# Designing a nanobody against ribosomal protein eS17

The target is small ribosomal subunit protein eS17 from Methanopyrus kandleri.

Target sequence: MGKVRPTFVKRPAREIVEKYEEYLTTDFEHNKKVVEIVARPKTKKLRNMIAGYVTHLMRLKERQREEGTE

Starting nanobody, numbered sequentially rather than by an antibody scheme: QVQLQESGGGLVQAGGSLRLSCTTSGFTSNNYILSWFRQAPGEEREFVGEILAGIGLTRYADSVKGRFTISRDNAKNTFYLQMNSLKTEDTAVYYCARAKPLAGDRDDPANYDPWGQGTQVTVSS

Predicted starting complex, target first:
């Protein structure tokens, strides 16, 4: 049984959020463009997987910020 | 063969403006980070600013924020560095360069390849 989100997706995604957060949003289509620019993944499939996880992380950060202000 | 070439340097008085160009050739994608650096005599190369070519977002060094602007032409083969309110401290050779994928420290020249040959900007008082 393989992992749901493999390390070759998670690690680049976390690095991208850490280094490029100022360019990222909670919108998948926008983040997909940023991922292509900053990481230049070899395939569209890899790009989409990384961008999906990047978007997940950004949405989590947004929820945590909103909860912290209540 | 991927190449970058700067042009537009010259002599300008303090308070003046100058626009540099960076012409790209041999690029197979419009999706990359293009940065400007500068180097004064006896100093290390200093980050000036970057543009995310595919979407046009920019970031600048604090020393040039509000005075310098990076843009790209409609044909997508030339980037510009518009320099306004120039100071004598801006005197340097200006370079354009492309960031390597996942460049963690984009202020570090080691994370860039290729580089242009540079163009001299001299700001006189």
């Amino acid at each position: 049984m393989g992992k749901v989100r493999p390390t070759f997706v998670k690690r680049p995604a976390r690095e991208i959020v850490e280094k490029y957060e100022e360019y990222l949003t909670t919108d998948f289509e926008h983040n997909k463009k940023v991922v292509e620019i900053v990481a230049r993944p070899k395939t569209k499939k890899l790009r989409n997987m990384i961008a999906g996880y990047v978007t997940h992380l950004m949405r989590l950060k947004e929820r945590q910020r909103e909860e912290g202000t209540e | 063969q991927v190449q970058l070439q700067e042009s537009g340097g010259g002599l300008v008085q303090a308070g003046g403006s100058l626009r540099l160009s960076c012409t790209t050739s041999g690029f197979t994608s419009n999706n990359y980070i293009l940065s400007w650096f500068r180097q004064a005599p006896g100093e290390e190369r200093e980050f000036v600013g970057e543009i995310l070519a595919g979407i046009g977002l920019t970031r600048y060094a604090d020393s040039v924020k509000g005075r310098f602007t990076i843009s790209r032409d409609n044909a997508k083969n030339t980037f510009y560095l518009q320099m306004n309110s120039l100071k004598t401290e801006d005197t340097a050779v200006y370079y354009c360069a492309r960031a390597k994928p996942l460049a963690g420290d984009r202020d570090d020249p080691a994370n860039y390849d290729p580089w242009g040959q540079g163009t001299q900007v001299t700001v006189s008082s």

Every structure here is computed, and every verdict on binding is a prediction from a modeled interface, not a measurement.

## Step 1

Q: Binder I55 in CDR2 rests against target K33 and I37. In CDR3, the A99 backbone hydrogen-bonds to target R40, while N111 has no stable contact. What do I55L, A99R and N111S do?

A: Predicted affinity is about the same, so the starting nanobody remains the working design. L55 adds target V34, and R99 bonds to target Y20 instead of R40. Binder N31 shifts from target E36 and I37 to R40, so gains and losses may cancel.

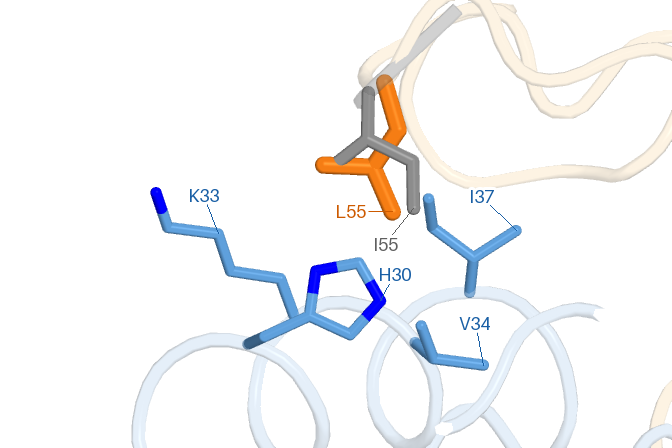
I55L beside target H30, K33, V34 and I37, with the old side chain gray, the new one orange and target residues blue. The close-ups each come from a single predicted structure, whose polar contacts are dashed; the description keeps to bonds found in a majority of the models.

## Step 2

Q: Binder N30 in CDR1 has no lasting contact, and A99 bonds through its backbone to target R40. How does N30D with A99R fare?

A: The pair comes out level in the prediction and is not kept. D30 grazes target I37, and R99 again bonds to target Y20. The binder's N31 backbone takes over the bond to target R40, suggesting a rearrangement without net benefit.

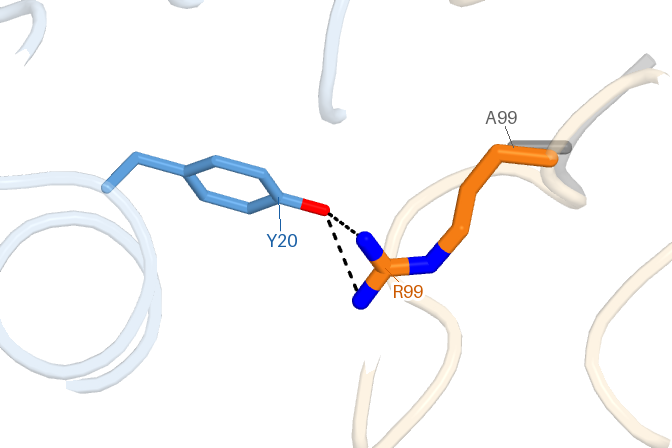
A99R with target Y20.

## Step 3

Q: What if A99R, at the position that bonds to target R40, is paired with D108S, at a CDR3 position with no regular partner?

A: This design is predicted to bind far more weakly and is dropped. The nanobody docks differently, with R99 bonding to the backbone of target L24. Since A99R is tolerated in other combinations, the arginine alone is an unlikely explanation.

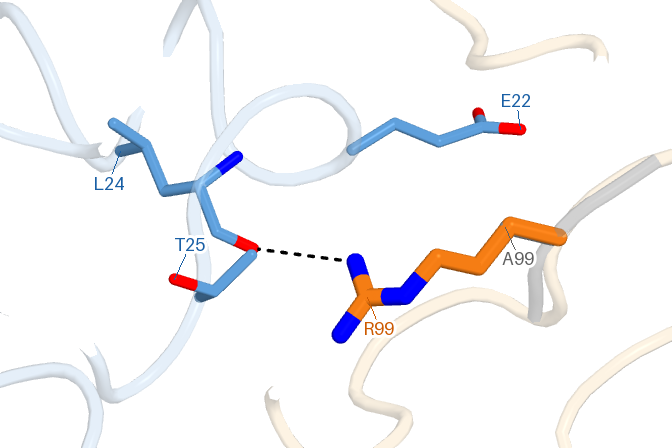
A99R near target E22, L24 and T25, with the earlier binder superimposed on the new pose.

## Step 4

Q: In CDR2, binder G54 brushes target I37, and R59 lightly meets target E22 and Y23. What follows from G54D and R59V?

A: The result is a poorer predicted binder and is set aside. D54 forms a salt bridge with target K33 and V59 grazes target I37, but in an altered pose. Losing glycine's flexibility or arginine's charge may disfavor the original fit.

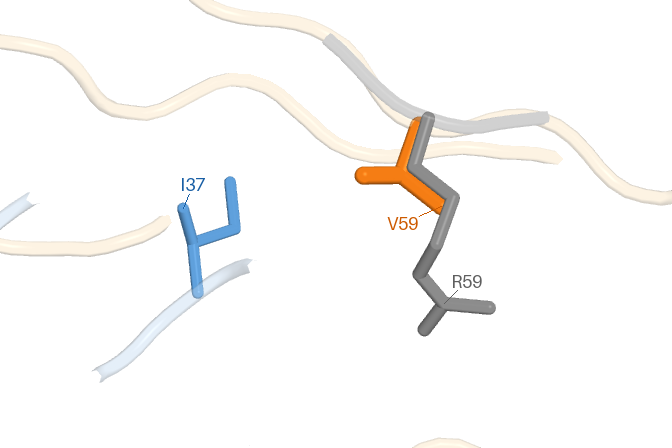
R59V near target I37, with the earlier binder overlaid on the new pose.

## Step 5

Q: Binder N31 in CDR1 lies against target E36 and I37, and L52 in CDR2 against target Y23 and I37. What is the effect of N31Y and L52T?

A: Predicted affinity is much lower, and neither mutation is kept. Both new residues retain the old partners, while binder R106 loses its bond to the target K19 backbone. Small, polar threonine may cover this hydrophobic patch poorly, or tyrosine may be too bulky; the two cannot be separated here.

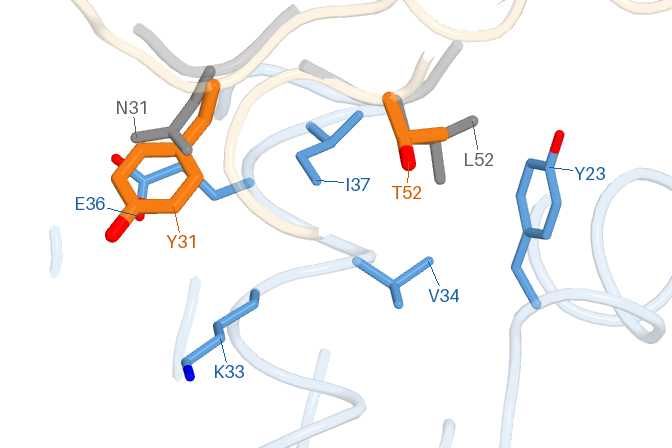
N31Y and L52T among target Y23, K33, V34, E36 and I37.

## Step 6

Q: Binder T58 in CDR2 skims target Y23, and the A103 backbone in CDR3 hydrogen-bonds to target Y20. How do T58A and A103G compare with the working design?

A: They come out ahead in the prediction, and both enter the working design. A58 still skims target Y23, and G103 has no stable contact, but binder I33 now meets target V38 and binder L102 reaches target E15. Glycine may let the loop settle more comfortably.

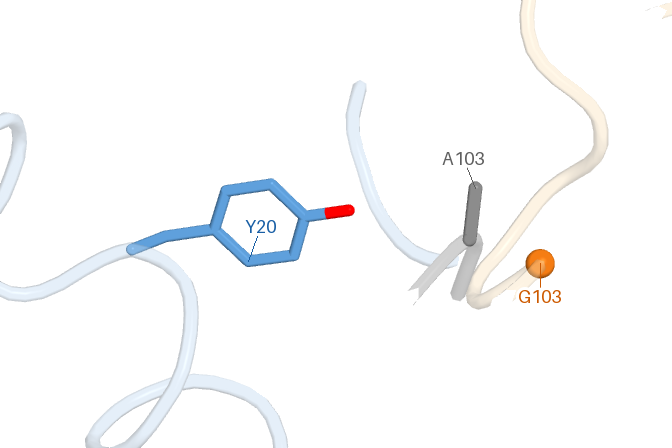
A103G with target Y20.

## Step 7

Q: In CDR2, binder E50 hydrogen-bonds to target Y23, I55 sits against target K33 and I37, and A58 grazes target Y23. What happens with E50L, I55W and A58Y?

A: By the model, this design is far less likely to bind, and it is discarded. No reliable docking emerges, so contacts cannot explain the result. Removing a hydrogen-bond partner while adding large aromatic rings could plausibly spoil the fit of CDR2.

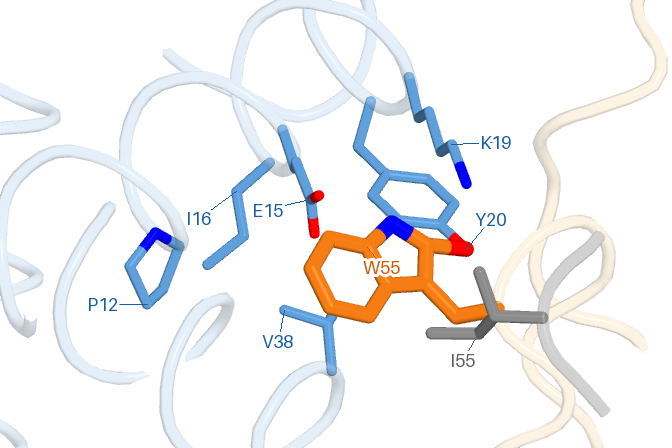
I55W near target P12, E15, I16, K19, Y20 and V38, with the earlier binder superimposed on the new pose.

## Step 8

Q: In CDR3, binder P101 leans on target A39 and R40, while D105 has no consistent partner. What do P101G and D105S bring?

A: The variant is predicted to bind more weakly and is not adopted. G101 only brushes target V38 and R40, and binder R106 loses its salt bridge to target E22. New backbone bonds from binder A99 and K100 to target R40 apparently fail to compensate.

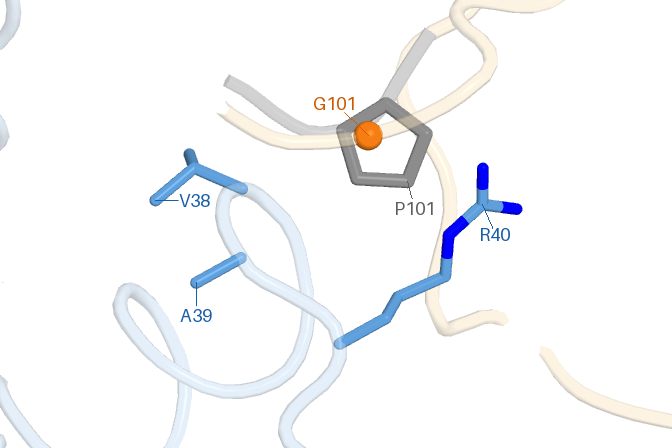
P101G beside target V38, A39 and R40.

## Step 9

Q: Binder A58 lightly touches target Y23, and P109 in CDR3 makes no lasting contact. Where do A58T and P109V leave the design?

A: Predicted affinity hardly moves, and the working design stands. T58 makes the same light contact, and the binder's G103 backbone gains a bond to target K19. Restoring threonine seems to cost little, hinting that A103G matters more than T58A in step 6.

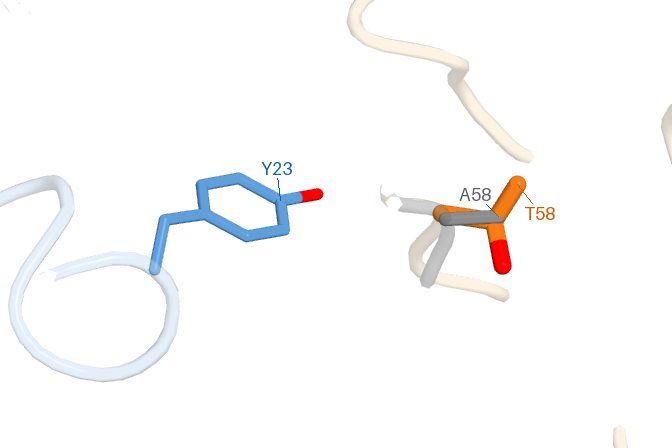
A58T with target Y23.

## Step 10

Q: Binder P101 contacts target A39 and R40. Its neighbor L102 nestles against target E15 and A39 and pairs backbone to backbone with target V38. How do P101M and L102S fare?

A: They come out behind in the prediction and are dropped. M101 still meets target R40, but S102 holds none of leucine's contacts, including the backbone bond. Serine is probably too small and polar to anchor the loop, though P101M may contribute.

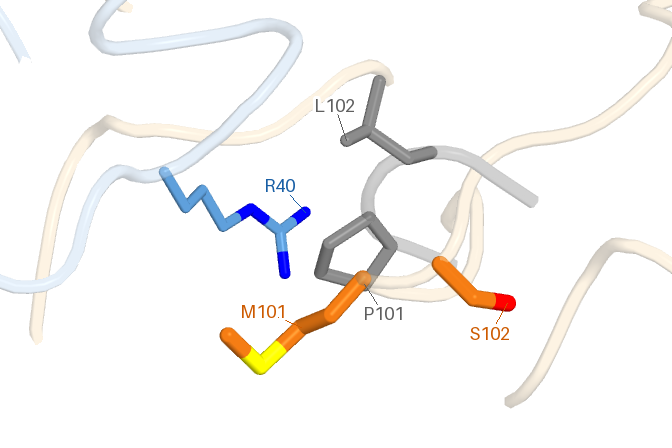
L102S and P101M with target R40, the earlier binder overlaid on the new pose.

## Step 11

Q: Binder A99 and P109 lack stable contacts in the working design, while P101 rests on target A39 and R40. What results from A99H, P101G and P109V?

A: This is an equally good predicted binder, more or less, so nothing is carried forward. H99 and G101 touch the target only lightly, and the salt bridge from binder R106 to target E22 disappears. A new one from binder D105 to target K19, unavailable to the serine in step 8, may offset the losses.

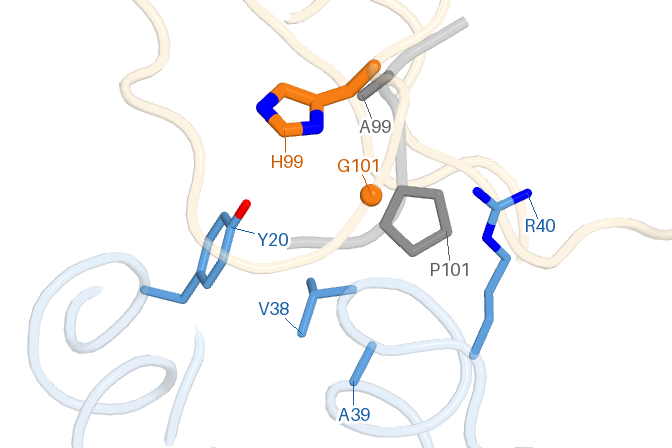
P101G and A99H near target Y20, V38, A39 and R40.

## Step 12

Q: Binder N31 now lies against target R40, E50 hydrogen-bonds to target Y23, and A58 skims that same tyrosine. What do N31D, E50M and A58M do?

A: They make a far poorer predicted binder and are left out. D31 contacts target I37 and R40 but puts negative charge near target E36. M50 meets target Y20 and Y23 without glutamate's hydrogen bond, although the M58 backbone bonds to Y23. Charge repulsion and the loss of binder E50 are both plausible causes.

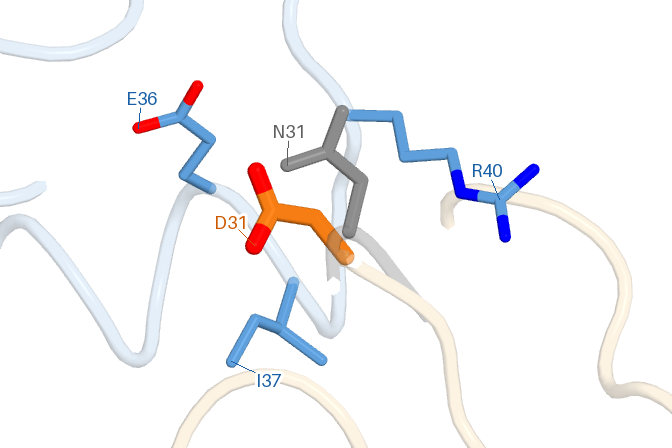
N31D beside target E36, I37 and R40.

## Step 13

Q: In CDR2, binder A53 has no regular partner, and I55 contacts target K33 and I37. What comes of A53V and I55L?

A: The pair is predicted to bind slightly more tightly and joins the working design. V53 makes no stable contact, while L55 adds target V34. Leucine's shape may suit this nonpolar helix face, but step 1 shows the same contact without a net gain, so V53 may also matter.

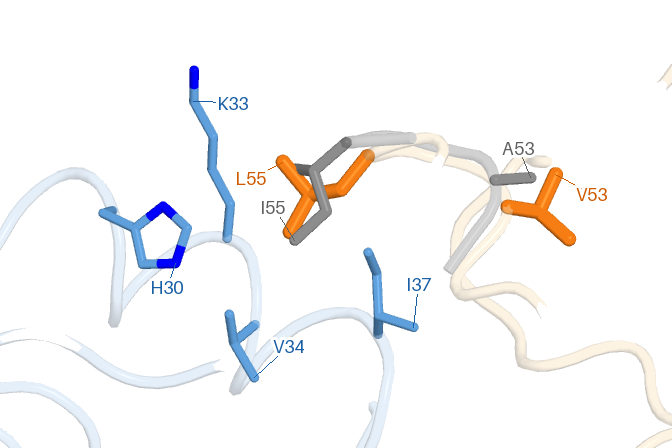
I55L and A53V with target H30, K33, V34 and I37.

## Step 14

Q: Binder N30 in CDR1 grazes target I37, while D108 and A110 in CDR3 have no lasting contacts. How does the design respond to N30D, D108S and A110S?

A: Predicted affinity is higher, and this becomes the working design. D30 still only grazes target I37, and neither serine engages the target. Binder R106 gains contact with target Y20 as binder R59 eases off target Y23. These small shifts do not clearly explain the gain.

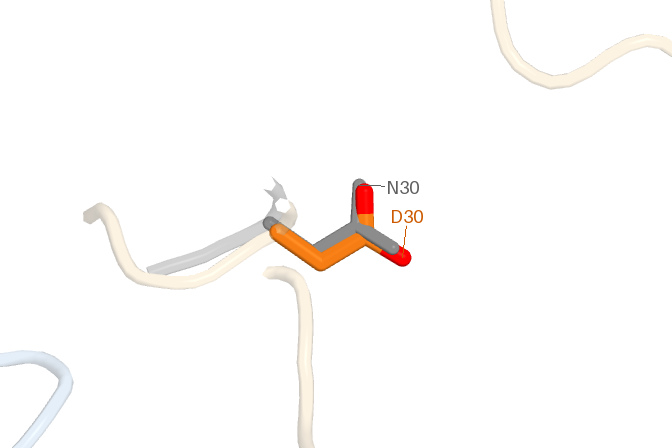
N30D, with no target residue near enough to draw.

## Step 15

Q: Binder I33 in CDR1 touches target Y20. Binder L102 sits among target P12, E15, I16 and A39 and bonds to the V38 backbone. What is the effect of I33V and L102P?

A: The variant is less likely to bind, by the model, and is not kept. V33 meets target V38, while P102 merely brushes target V38 and A39. Proline lacks both leucine's reach and a backbone NH, so, as with serine, the loop probably loses its anchor.

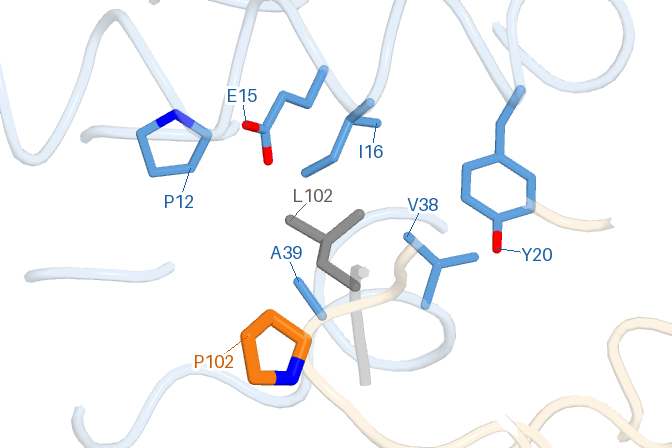
L102P among target P12, E15, I16, Y20, V38 and A39.

## Step 16

Q: In CDR3, the binder's G103 backbone bonds to target K19. Binder R106 lies along target K19 and Y20, bonds to the K19 backbone and forms a salt bridge with target E22. What happens with G103V and R106Y?

A: Predicted affinity is lower, so the working design stays. V103 contacts target P12 and A39, while Y106 finds no stable partner. Tyrosine cannot supply arginine's charge, and valine may restrict the loop; either could contribute.

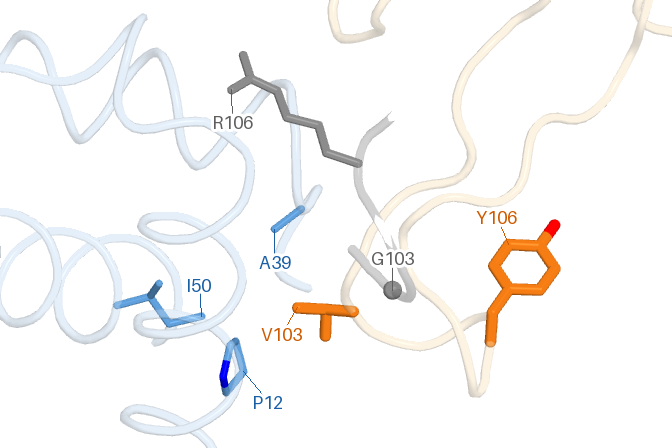
G103V and R106Y with target P12, A39 and I50, the earlier binder superimposed on the new pose.

## Step 17

Q: Binder L55 covers target K33, V34 and I37, and A58 skims target Y23. What if L55I and A58T restore the starting residues?

A: The prediction is roughly a tie, and L55 and A58 remain. I55 gives up target V34, while T58 keeps the light touch on target Y23. Any advantage of leucine over isoleucine therefore seems small.

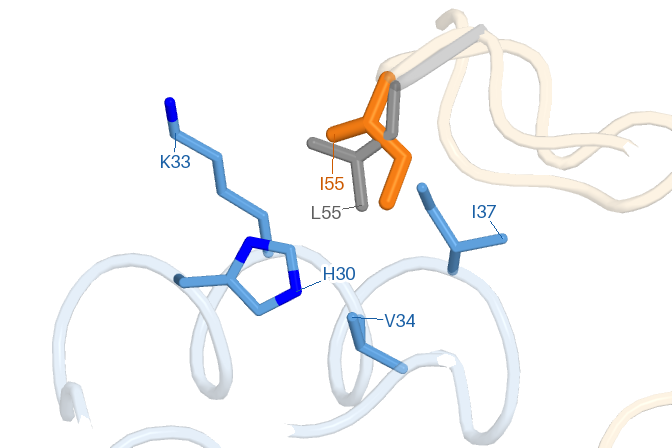
L55I beside target H30, K33, V34 and I37.

## Step 18

Q: Neither binder S29 in CDR1 nor P109 in CDR3 consistently touches the target. How do S29N and P109V fare?

A: They come out slightly behind in the prediction and are not adopted. Neither new residue engages the target, yet binder P101 loses target A39, and binder L102 loses target P12 and E15. An indirect shift of CDR3 may outweigh contacts gained elsewhere, though P109V is tolerated in steps 9 and 11.

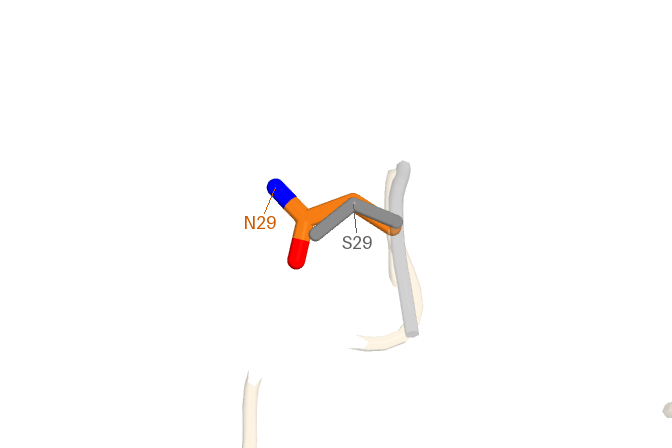
S29N, with no target residue close enough to show.

## Step 19

Q: Binder N31 rests against target E36, A58 grazes target Y23, and D105 has no stable contact. What do N31S, A58T and D105P produce?

A: This design is about as likely to bind, by the model, and the working design is unchanged. S31 meets target E36 and I37 and bonds through its backbone to target R40. T58 still grazes target Y23, and P105 brushes target K19. A small, neutral residue appears acceptable at binder position 31.

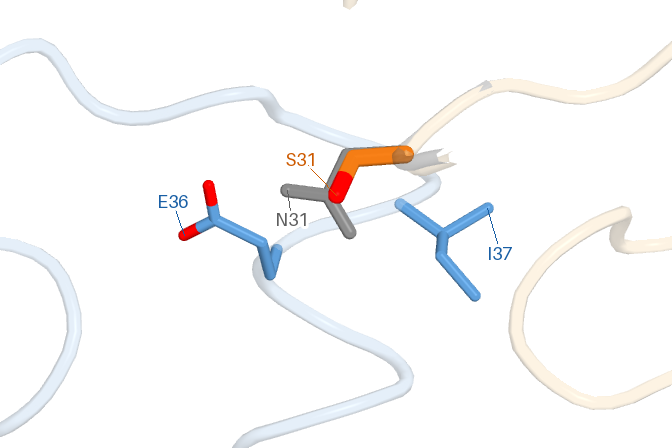
N31S with target E36 and I37.

## The final design and what the target wants

The best design overall comes from step 14. It carries N30D, A53V, I55L, T58A, A103G, D108S and A110S, and is a far better predicted binder than the start, with a confidently modeled interface.

Final sequence: QVQLQESGGGLVQAGGSLRLSCTTSGFTSDNYILSWFRQAPGEEREFVGEILVGLGLARYADSVKGRFTISRDNAKNTFYLQMNSLKTEDTAVYYCARAKPLGGDRDSPSNYDPWGQGTQVTVSS

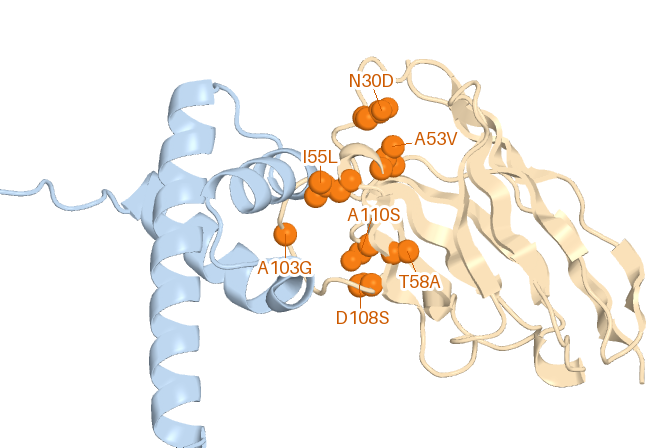
The final complex, with the target pale blue, the binder pale orange and side chains that differ from the start as orange spheres.

In CDR2, the predictions favor medium-sized hydrophobic side chains. Binder L52, L55 and L57 together cover target Y23, K33, V34 and I37, and isoleucine serves about as well at 55. Beside them, binder E50 hydrogen-bonds to target Y23, and binder R59 pairs with target E22.

In CDR3, they favor leucine at 102, which fits among target P12, E15, I16 and A39 while bonding to the V38 backbone. Binder G103 and G104 offer their backbones to target K19, and binder R106 spans target K19, Y20 and E22. Binder P101 rests on target A39 and R40, although both this proline and the R106 salt bridge are dispensable in one combination. In CDR1, the favored residues are a small, neutral one at 31, near target E36, and isoleucine at 33, against target Y20.

The predictions disfavor designs with serine or proline at binder position 102, aspartate or tyrosine at 31, large aromatics at 55 and 58, or replacements for E50, L52, R59 or R106. Each warning rests on mutations made in combination, so none fixes the blame on a single residue.